# Reading a minibinder's interface with CyaY, one mutation at a time

The surface this binder covers is mostly one face of a helix, together with a nearby loop and the edge of another helix. It mixes leucines and a phenylalanine with lysines, an arginine, serines and asparagines. It belongs to the iron donor protein CyaY from Tubulinosematidae, and the binder is a helical miniprotein of 93 residues. Every structure and binding effect here is computed, not measured.

Target sequence: MEKCNFNDSIKETLIKLYEKLFKSPFTSDIDLNNNVLTWKVANIGDYVFNKQSPTKQLWISSPISGPIKFDFVDCKFYNKKSDLFFKKYIRNELSSIKLRHNEK

Starting binder: QSVYEVYDKMKSFFEELDEELLQFFKLMVDEEEEYSEKEMAEILINIAEVYINEYKNEGKEDYVKYLEELKSILEVILAEVKKRLALESKLNQ

A model of the two together, with the target as the first chain:
């Protein structure tokens, strides 16, 4: 789809993330309600992914890396300060979770 | 060697060892998504680094050696791709 807007893109992003993380072996609980995705990761802590409509941003609280915000740029979620697209951010977080699980 | 040949080798390696490890591999690489050669190489290097760390902690040096060989191939591929992209962006002013 070449046509995109923030509301449709954030909804699709959160739904796809929910479906991916629901099947994850790291998940102890996951809930997507009212544009807030809450993901409880076994033995690590809770993520919150929150739609922020006034700023057209995706706000994230990570128990590993702390808070980060992504702007909606050219149909993608991007953080300029870190030079990170959201999908790469997620891969970085999954790697960190896996490494922490291996430390035992 | 292409990045997709390394992808297949890594996937097969994890399929033979442990379903949980294969599940992590599949979280990192979405089969429905198209990746550039640069992105795929970067993802596979990251995966290799995670599993190298795990197998070193378990003392499984043969697995570490195999994954380091795959990672080395990916690093050559990534270097070649970055060089190509830099040349493409280079302009005389």
């Amino acid at each position: 789809m070449e046509k995109c807007n923030f509301n449709d893109s954030i909804k699709e992003t959160l739904i796809k993330l929910y479906e991916k993380l629901f099947k994850s072996p790291f998940t102890s609980d996951i809930d997507l309600n009212n544009n807030v995705l809450t993901w409880k990761v076994a033995n690590i802590g809770d993520y919150v992914f929150n739609k922020q409509s006034p700023t057209k941003q995706l706000w994230i609280s990570s128990p590993i890396s702390g808070p980060i915000k992504f702007d909606f740029v050219d149909c993608k979620f991007y953080n300029k300060k870190s030079d990170l697209f959201f999908k790469k951010y997620i891969r970085n977080e999954l790697s960190s979770i896996k490494l922490r699980h291996n430390e035992k | 060697q292409s990045v997709y040949e390394v992808y297949d080798k890594m996937k097969s390696f994890f399929e033979e060892l442990d379903e949980e490890l294969l599940q992590f591999f599949k979280l990192m690489v979405d089969e429905e998504e198209e990746y550039s050669e640069k992105e795929m190489a970067e993802i596979l290097i990251n995966i290799a680094e995670v599993y190298i760390n795990e197998y070193k902690n378990e003392g499984k040096e043969d697995y570490v050696k195999y994954l380091e060989e795959l990672k080395s191939i990916l690093e050559v591929i990534l270097a070649e791709v970055k060089k190509r992209l830099a040349l493409e962006s280079k302009l005389n002013q």

Each mutant carries one new mutation and is compared with the running best, initially the starting binder.

## 1. Glu54 to Gln

Problem: Does changing binder Glu54 to Gln affect binding?

Solution: It seems to: predicted binding improves. On binder helix 3, Glu54 forms a salt bridge with target Lys98 and a hydrogen bond with target Asn102. Gln hydrogen-bonds to Lys98 and only rests against Asn102, which now bonds with binder Asn53, Asn57 and the Val50 backbone. This rearrangement may outweigh the lost salt bridge. Gln54 is carried forward.

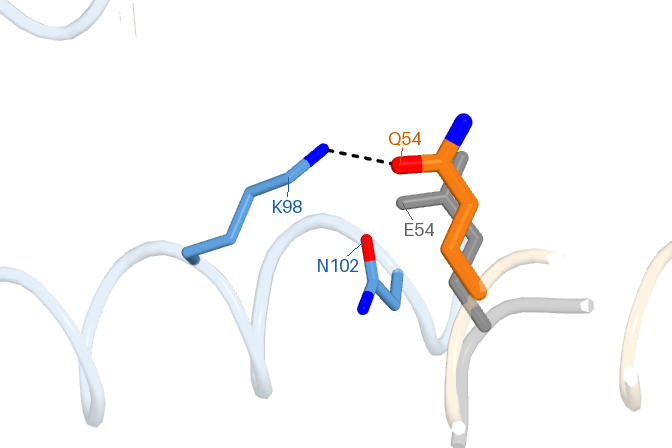
Binder Glu54 to Gln, with the old side chain gray, the new one orange, and target Lys98 and Asn102 blue. Throughout, dashed lines are the polar contacts of just the one model drawn; some don't hold up in repeat predictions, and the text doesn't count them.

## 2. Phe24 to Leu

Problem: Does the Phe24 to Leu mutant retain, exceed or fall short of the binding of the running best?

Solution: It is predicted to fall far short. From binder helix 2, Phe24 lies against target Phe26, Leu94, Ser95 and Lys98. With Leu, the binder cannot be placed reliably on the target. Leucine is still hydrophobic, so the ring's size and flat shape probably matter.

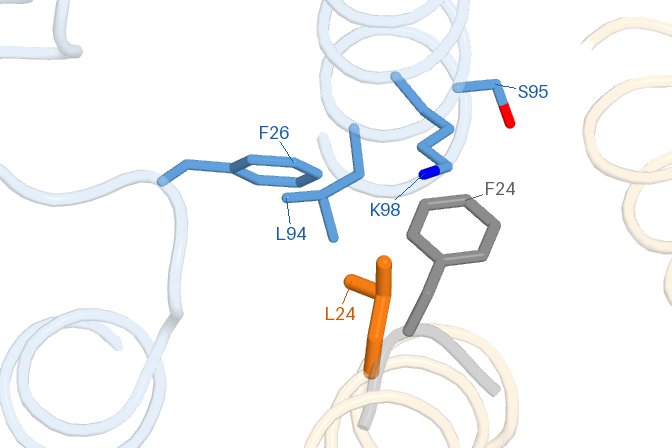
Binder Phe24 to Leu, with target Phe26, Leu94, Ser95 and Lys98.

## 3. Lys26 to Leu

Problem: Relative to the running best, is the Lys26 to Leu mutant a tighter or a looser binder?

Solution: Neither; predicted affinity is about the same. Binder Lys26, on helix 2, only grazes target Lys20, and Leu finds no lasting partner, so there seems little to gain or lose. Lys26 stays.

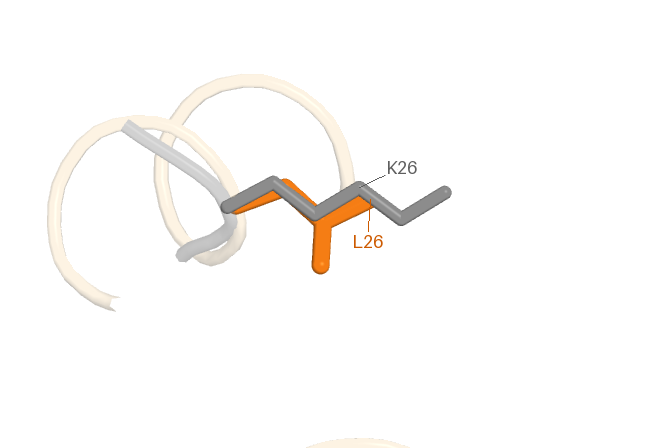
Binder Lys26 to Leu, with no target residue near enough to draw.

## 4. Phe24 to His

Problem: Is changing binder Phe24 to His beneficial, detrimental or neutral?

Solution: Strongly detrimental, the prediction says. No dependable binding arrangement emerges. Histidine keeps a flat ring, but a smaller, more polar one, which likely suits the oily patch at target Phe26 and Leu94 poorly.

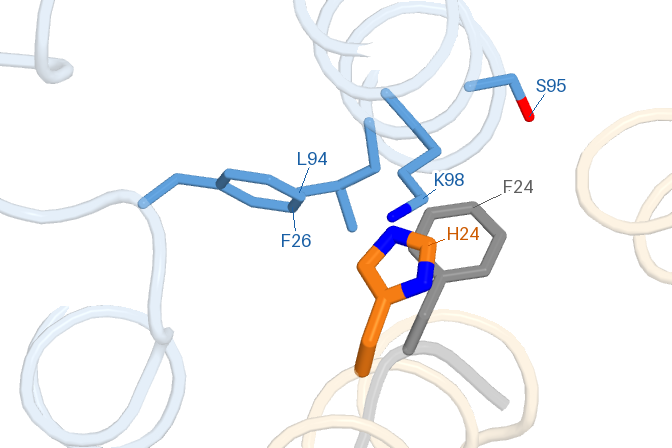
Binder Phe24 to His, beside target Phe26, Leu94, Ser95 and Lys98.

## 5. Asn53 to Thr

Problem: Does changing binder Asn53 to Thr affect binding?

Solution: It seems to: modelled binding weakens. Asn53, on helix 3, touches target Leu99 and hydrogen-bonds to target Asn102. Thr keeps only the Leu99 contact. Binder Val50 and Asn57 also lose their bonds to Asn102, though Gln54 gains one. The Asn53 amide may help organize this network.

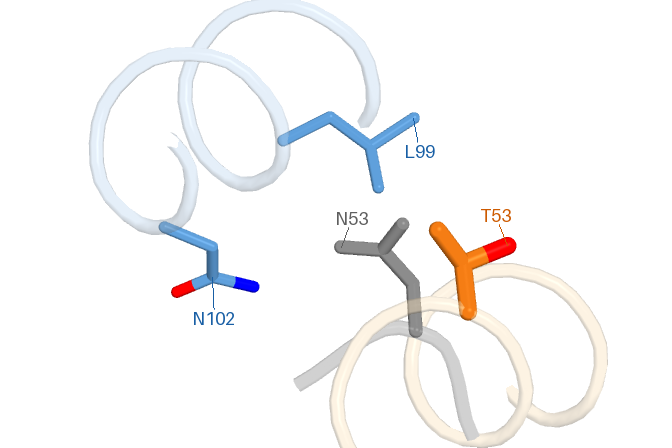
Binder Asn53 to Thr, with target Leu99 and Asn102.

## 6. Asn46 to Gln

Problem: Does the Asn46 to Gln mutant retain, exceed or fall short of the binding of the running best?

Solution: It is predicted to exceed it. Asn46, on binder helix 3, hydrogen-bonds to target Ser95. Gln keeps that bond, adds one to target Asn92, and settles against target Arg91 and Ser95. Binder Glu39 also gains a salt bridge with Arg91. The extra carbon plausibly brings the amide within reach of more partners. Gln46 joins the running best.

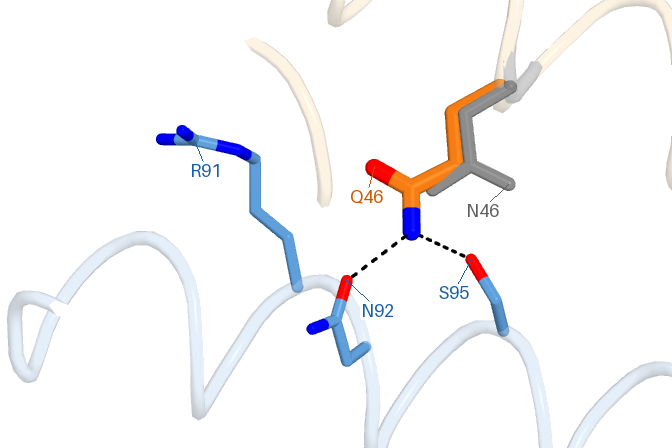
Binder Asn46 to Gln, with target Arg91, Asn92 and Ser95.

## 7. Leu27 to Gln

Problem: Is the Leu27 to Gln mutant a tighter or a looser binder than the running best?

Solution: Much looser, by prediction. Leu27, on binder helix 2, nestles among target Lys20, Ser24, Phe26 and Leu94, and its backbone hydrogen-bonds to Lys20. The mutant's position on the target is uncertain. Burying a polar amide against those hydrophobic side chains is probably costly.

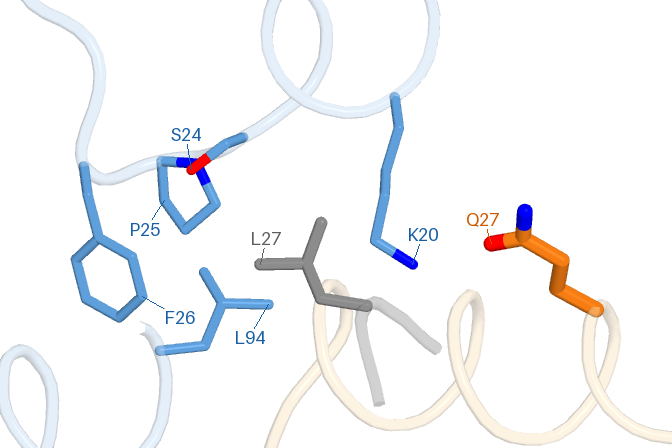
Binder Leu27 to Gln, overlaid on the earlier design's pose, with target Lys20, Ser24, Pro25, Phe26 and Leu94.

## 8. Asn57 to Lys

Problem: Which label fits binder Asn57 to Lys: beneficial, detrimental or neutral?

Solution: Neutral, as computed. Asn57, on helix 3, hydrogen-bonds to the backbone of target Asn102, whereas Lys simply leans on that residue. The bond appears replaceable. Asn57 stays.

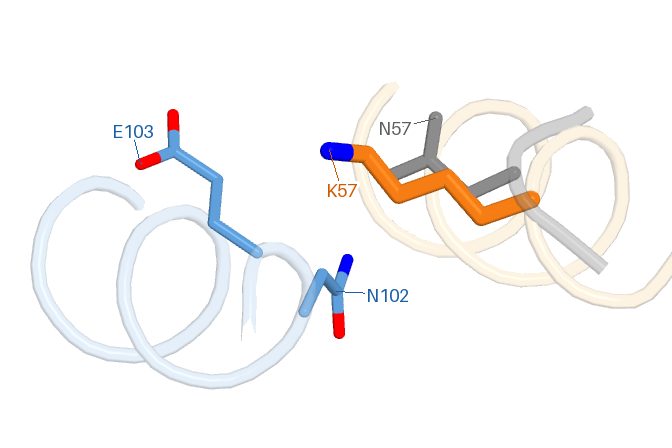
Binder Asn57 to Lys, near target Asn102 and Glu103.

## 9. Val50 to Trp

Problem: Does changing binder Val50 to Trp affect binding?

Solution: It seems to: predicted binding weakens sharply. Val50, on helix 3, sits against target Ser95, Lys98 and Leu99, with its backbone bonded to target Asn102. Trp yields no trustworthy model of the complex, presumably because its double ring cannot fit where the helices meet.

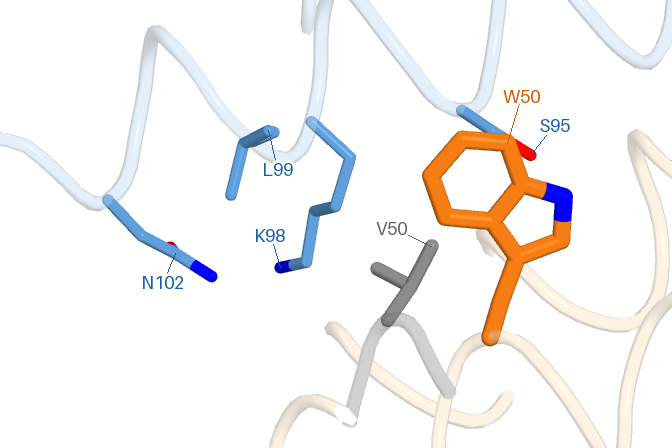
Binder Val50 to Trp, with target Ser95, Lys98, Leu99 and Asn102.

## 10. Tyr51 to Ile

Problem: Does the Tyr51 to Ile mutant retain, exceed or fall short of the binding of the running best?

Solution: It exceeds it in the prediction. Both side chains, on binder helix 3, merely brush target Lys98, so the contacts do not explain the gain. Ile51 is carried forward.

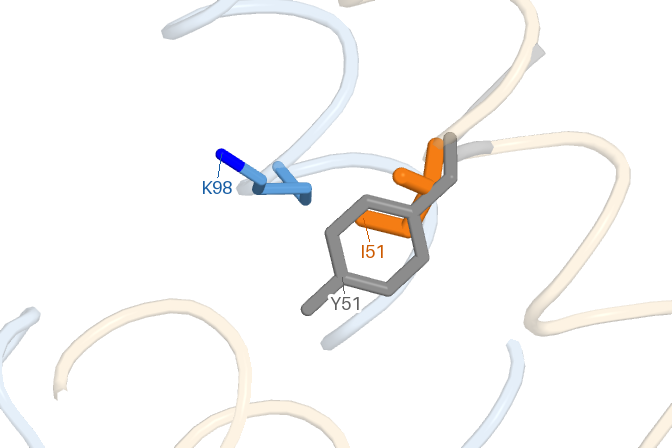
Binder Tyr51 to Ile, near target Lys98.

## 11. Val50 to Ile

Problem: Relative to the running best, does the Val50 to Ile mutant bind more tightly or more loosely?

Solution: More loosely, as modelled. Ile keeps valine's contacts with target Ser95, Lys98, Leu99 and Asn102, but binder Gln46 no longer rests on target Arg91. Even one added carbon may nudge the helices apart, consistent with the Trp result.

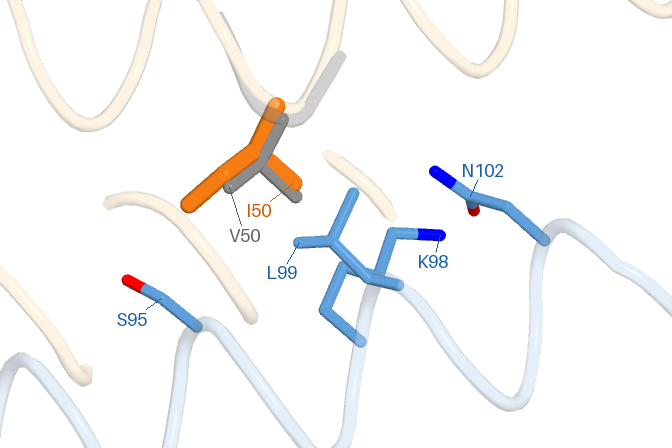
Binder Val50 to Ile, beside target Ser95, Lys98, Leu99 and Asn102.

## 12. Glu33 to Asp

Problem: Is changing binder Glu33 to Asp beneficial, detrimental or neutral?

Solution: It is predicted to be neutral. Both acids form a salt bridge with target Lys87. The position lies in a binder loop, which may flex to accommodate the shorter side chain. Glu33 stays.

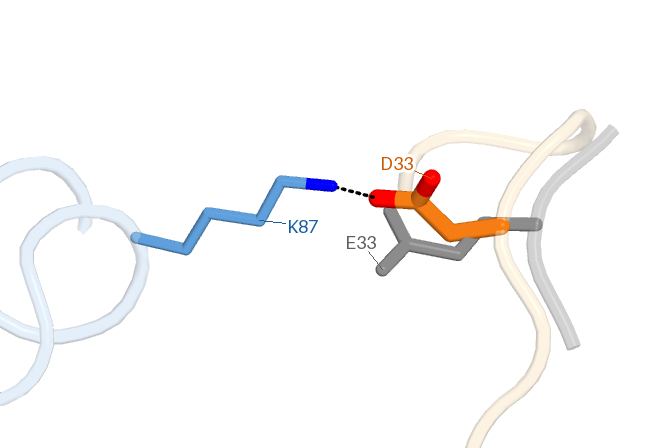
Binder Glu33 to Asp, with target Lys87.

## 13. Gln54 to Phe

Problem: Does changing binder Gln54 to Phe affect binding?

Solution: It doesn't appear to in the prediction. Phe gives up the hydrogen bond to target Lys98 but still lies against target Asn102, and binder Phe24 picks up contact with target Ser95. A polar link to Lys98 therefore looks optional. Gln54 stays.

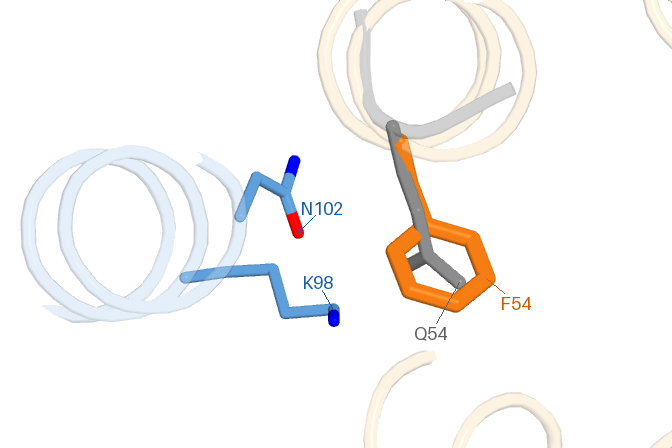
Binder Gln54 to Phe, with target Lys98 and Asn102.

## 14. Leu27 to Phe

Problem: Does the Leu27 to Phe mutant retain, exceed or fall short of the binding of the running best?

Solution: Its computed binding falls far short. Phe keeps the contacts with target Lys20 and Ser24 and reaches Pro25, but loses target Phe26 and Leu94. Together with the Gln mutant, this suggests that the site needs leucine's shape as well as its hydrophobicity.

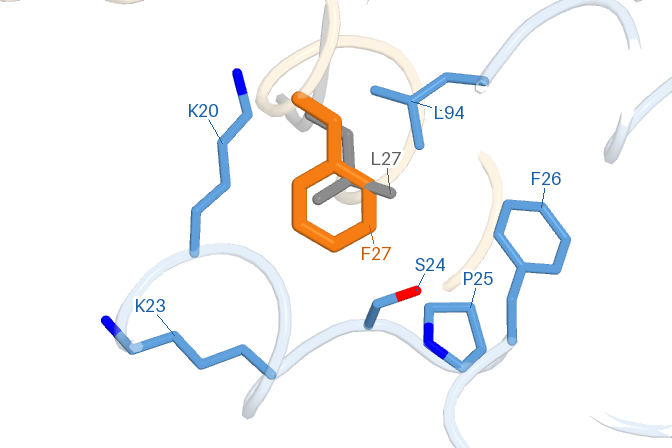
Binder Leu27 to Phe, with target Lys20, Lys23, Ser24, Pro25, Phe26 and Leu94.

## 15. Gln54 to Asp

Problem: Is the Gln54 to Asp mutant a tighter or a looser binder than the running best?

Solution: It is expected to be looser. Asp drops the hydrogen bond to target Lys98 and bonds to target Asn102 instead. Binder Val50 and Asn53 lose their bonds to Asn102, and binder Gln46 loses its packing against target Arg91. As with the original Glu, an acid here may draw Asn102 away from other partners.

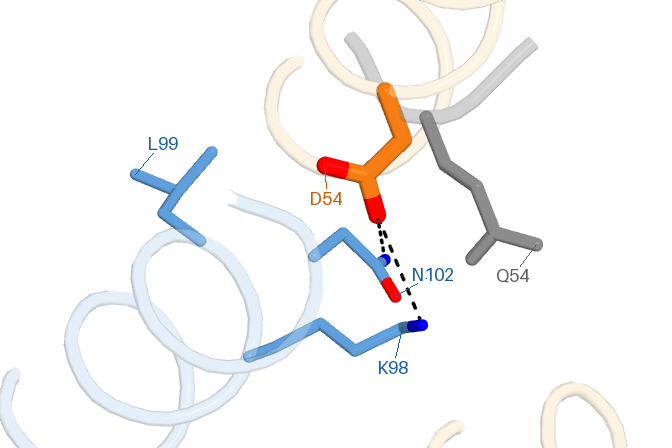
Binder Gln54 to Asp, with target Lys98, Leu99 and Asn102.

## 16. Asn53 to Met

Problem: Which label fits binder Asn53 to Met: beneficial, detrimental or neutral?

Solution: Detrimental to predicted binding. Like Thr, Met touches target Leu99 without bonding to target Asn102. Binder Val50 and Asn57 again lose their bonds there, while binder Gln54 switches its bond from target Lys98 to Asn102. Hydrophobic contact apparently cannot replace the amide.

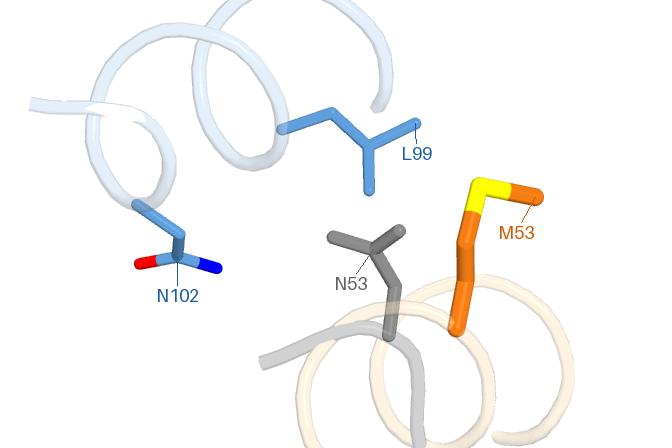
Binder Asn53 to Met, beside target Leu99 and Asn102.

## 17. Asn57 to Tyr

Problem: Does changing binder Asn57 to Tyr affect binding?

Solution: It doesn't appear to; computed binding is about level. Tyr trades the bond to the target's Asn102 backbone for contact with target Asn102 and Glu103. As with Lys, this edge of the interface seems tolerant. Asn57 stays.

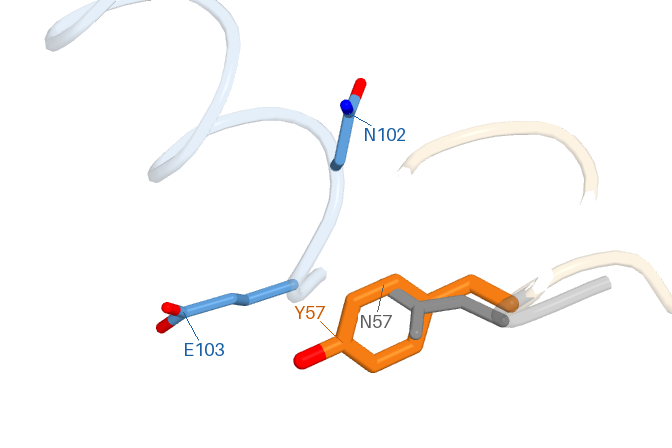
Binder Asn57 to Tyr, with target Asn102 and Glu103.

## What this target wants from a binder

The best design overall combines Glu54 to Gln, Asn46 to Gln and Tyr51 to Ile. It is predicted to bind far better than the start, and its interface is modelled with confidence.

Final binder: QSVYEVYDKMKSFFEELDEELLQFFKLMVDEEEEYSEKEMAEILIQIAEVIINQYKNEGKEDYVKYLEELKSILEVILAEVKKRLALESKLNQ

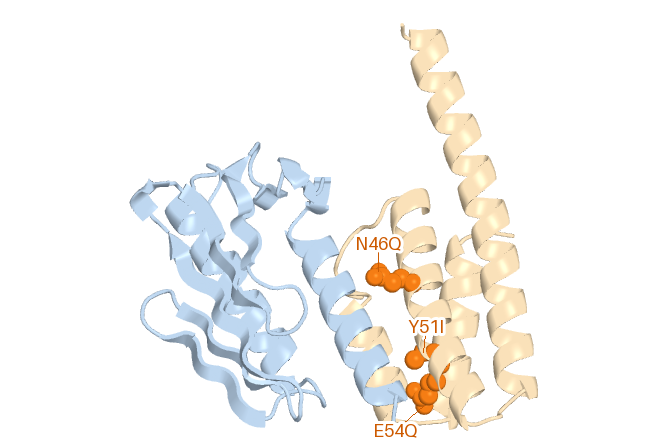
The whole final complex, with the target pale blue, the binder pale orange, and side chains that differ from the start as orange spheres.

The predictions favor a closely fitted hydrophobic center: binder Phe24 and Leu27 against target Phe26 and Leu94, and a small binder Val50 against target Ser95, Lys98 and Leu99. Binder Met28 and Ile43 also contact target Arg91, though neither is varied here.

Around that center, they favor neutral amides of the appropriate length, with binder Gln46 reaching target Asn92 and Ser95, and binder Asn53 bonding to target Asn102. Binder position 54 does better uncharged, as Gln or Phe, and position 51 prefers Ile to Tyr for unclear reasons. Either acid at binder position 33 pairs with target Lys87, and binder positions 26 and 57 tolerate the changes tried.

In the binder, the predictions argue against a smaller or more polar residue at 24, a polar or aromatic one at 27, extra bulk at 50, loss of the amide at 53, and an acid at 54, despite the target lysine next door.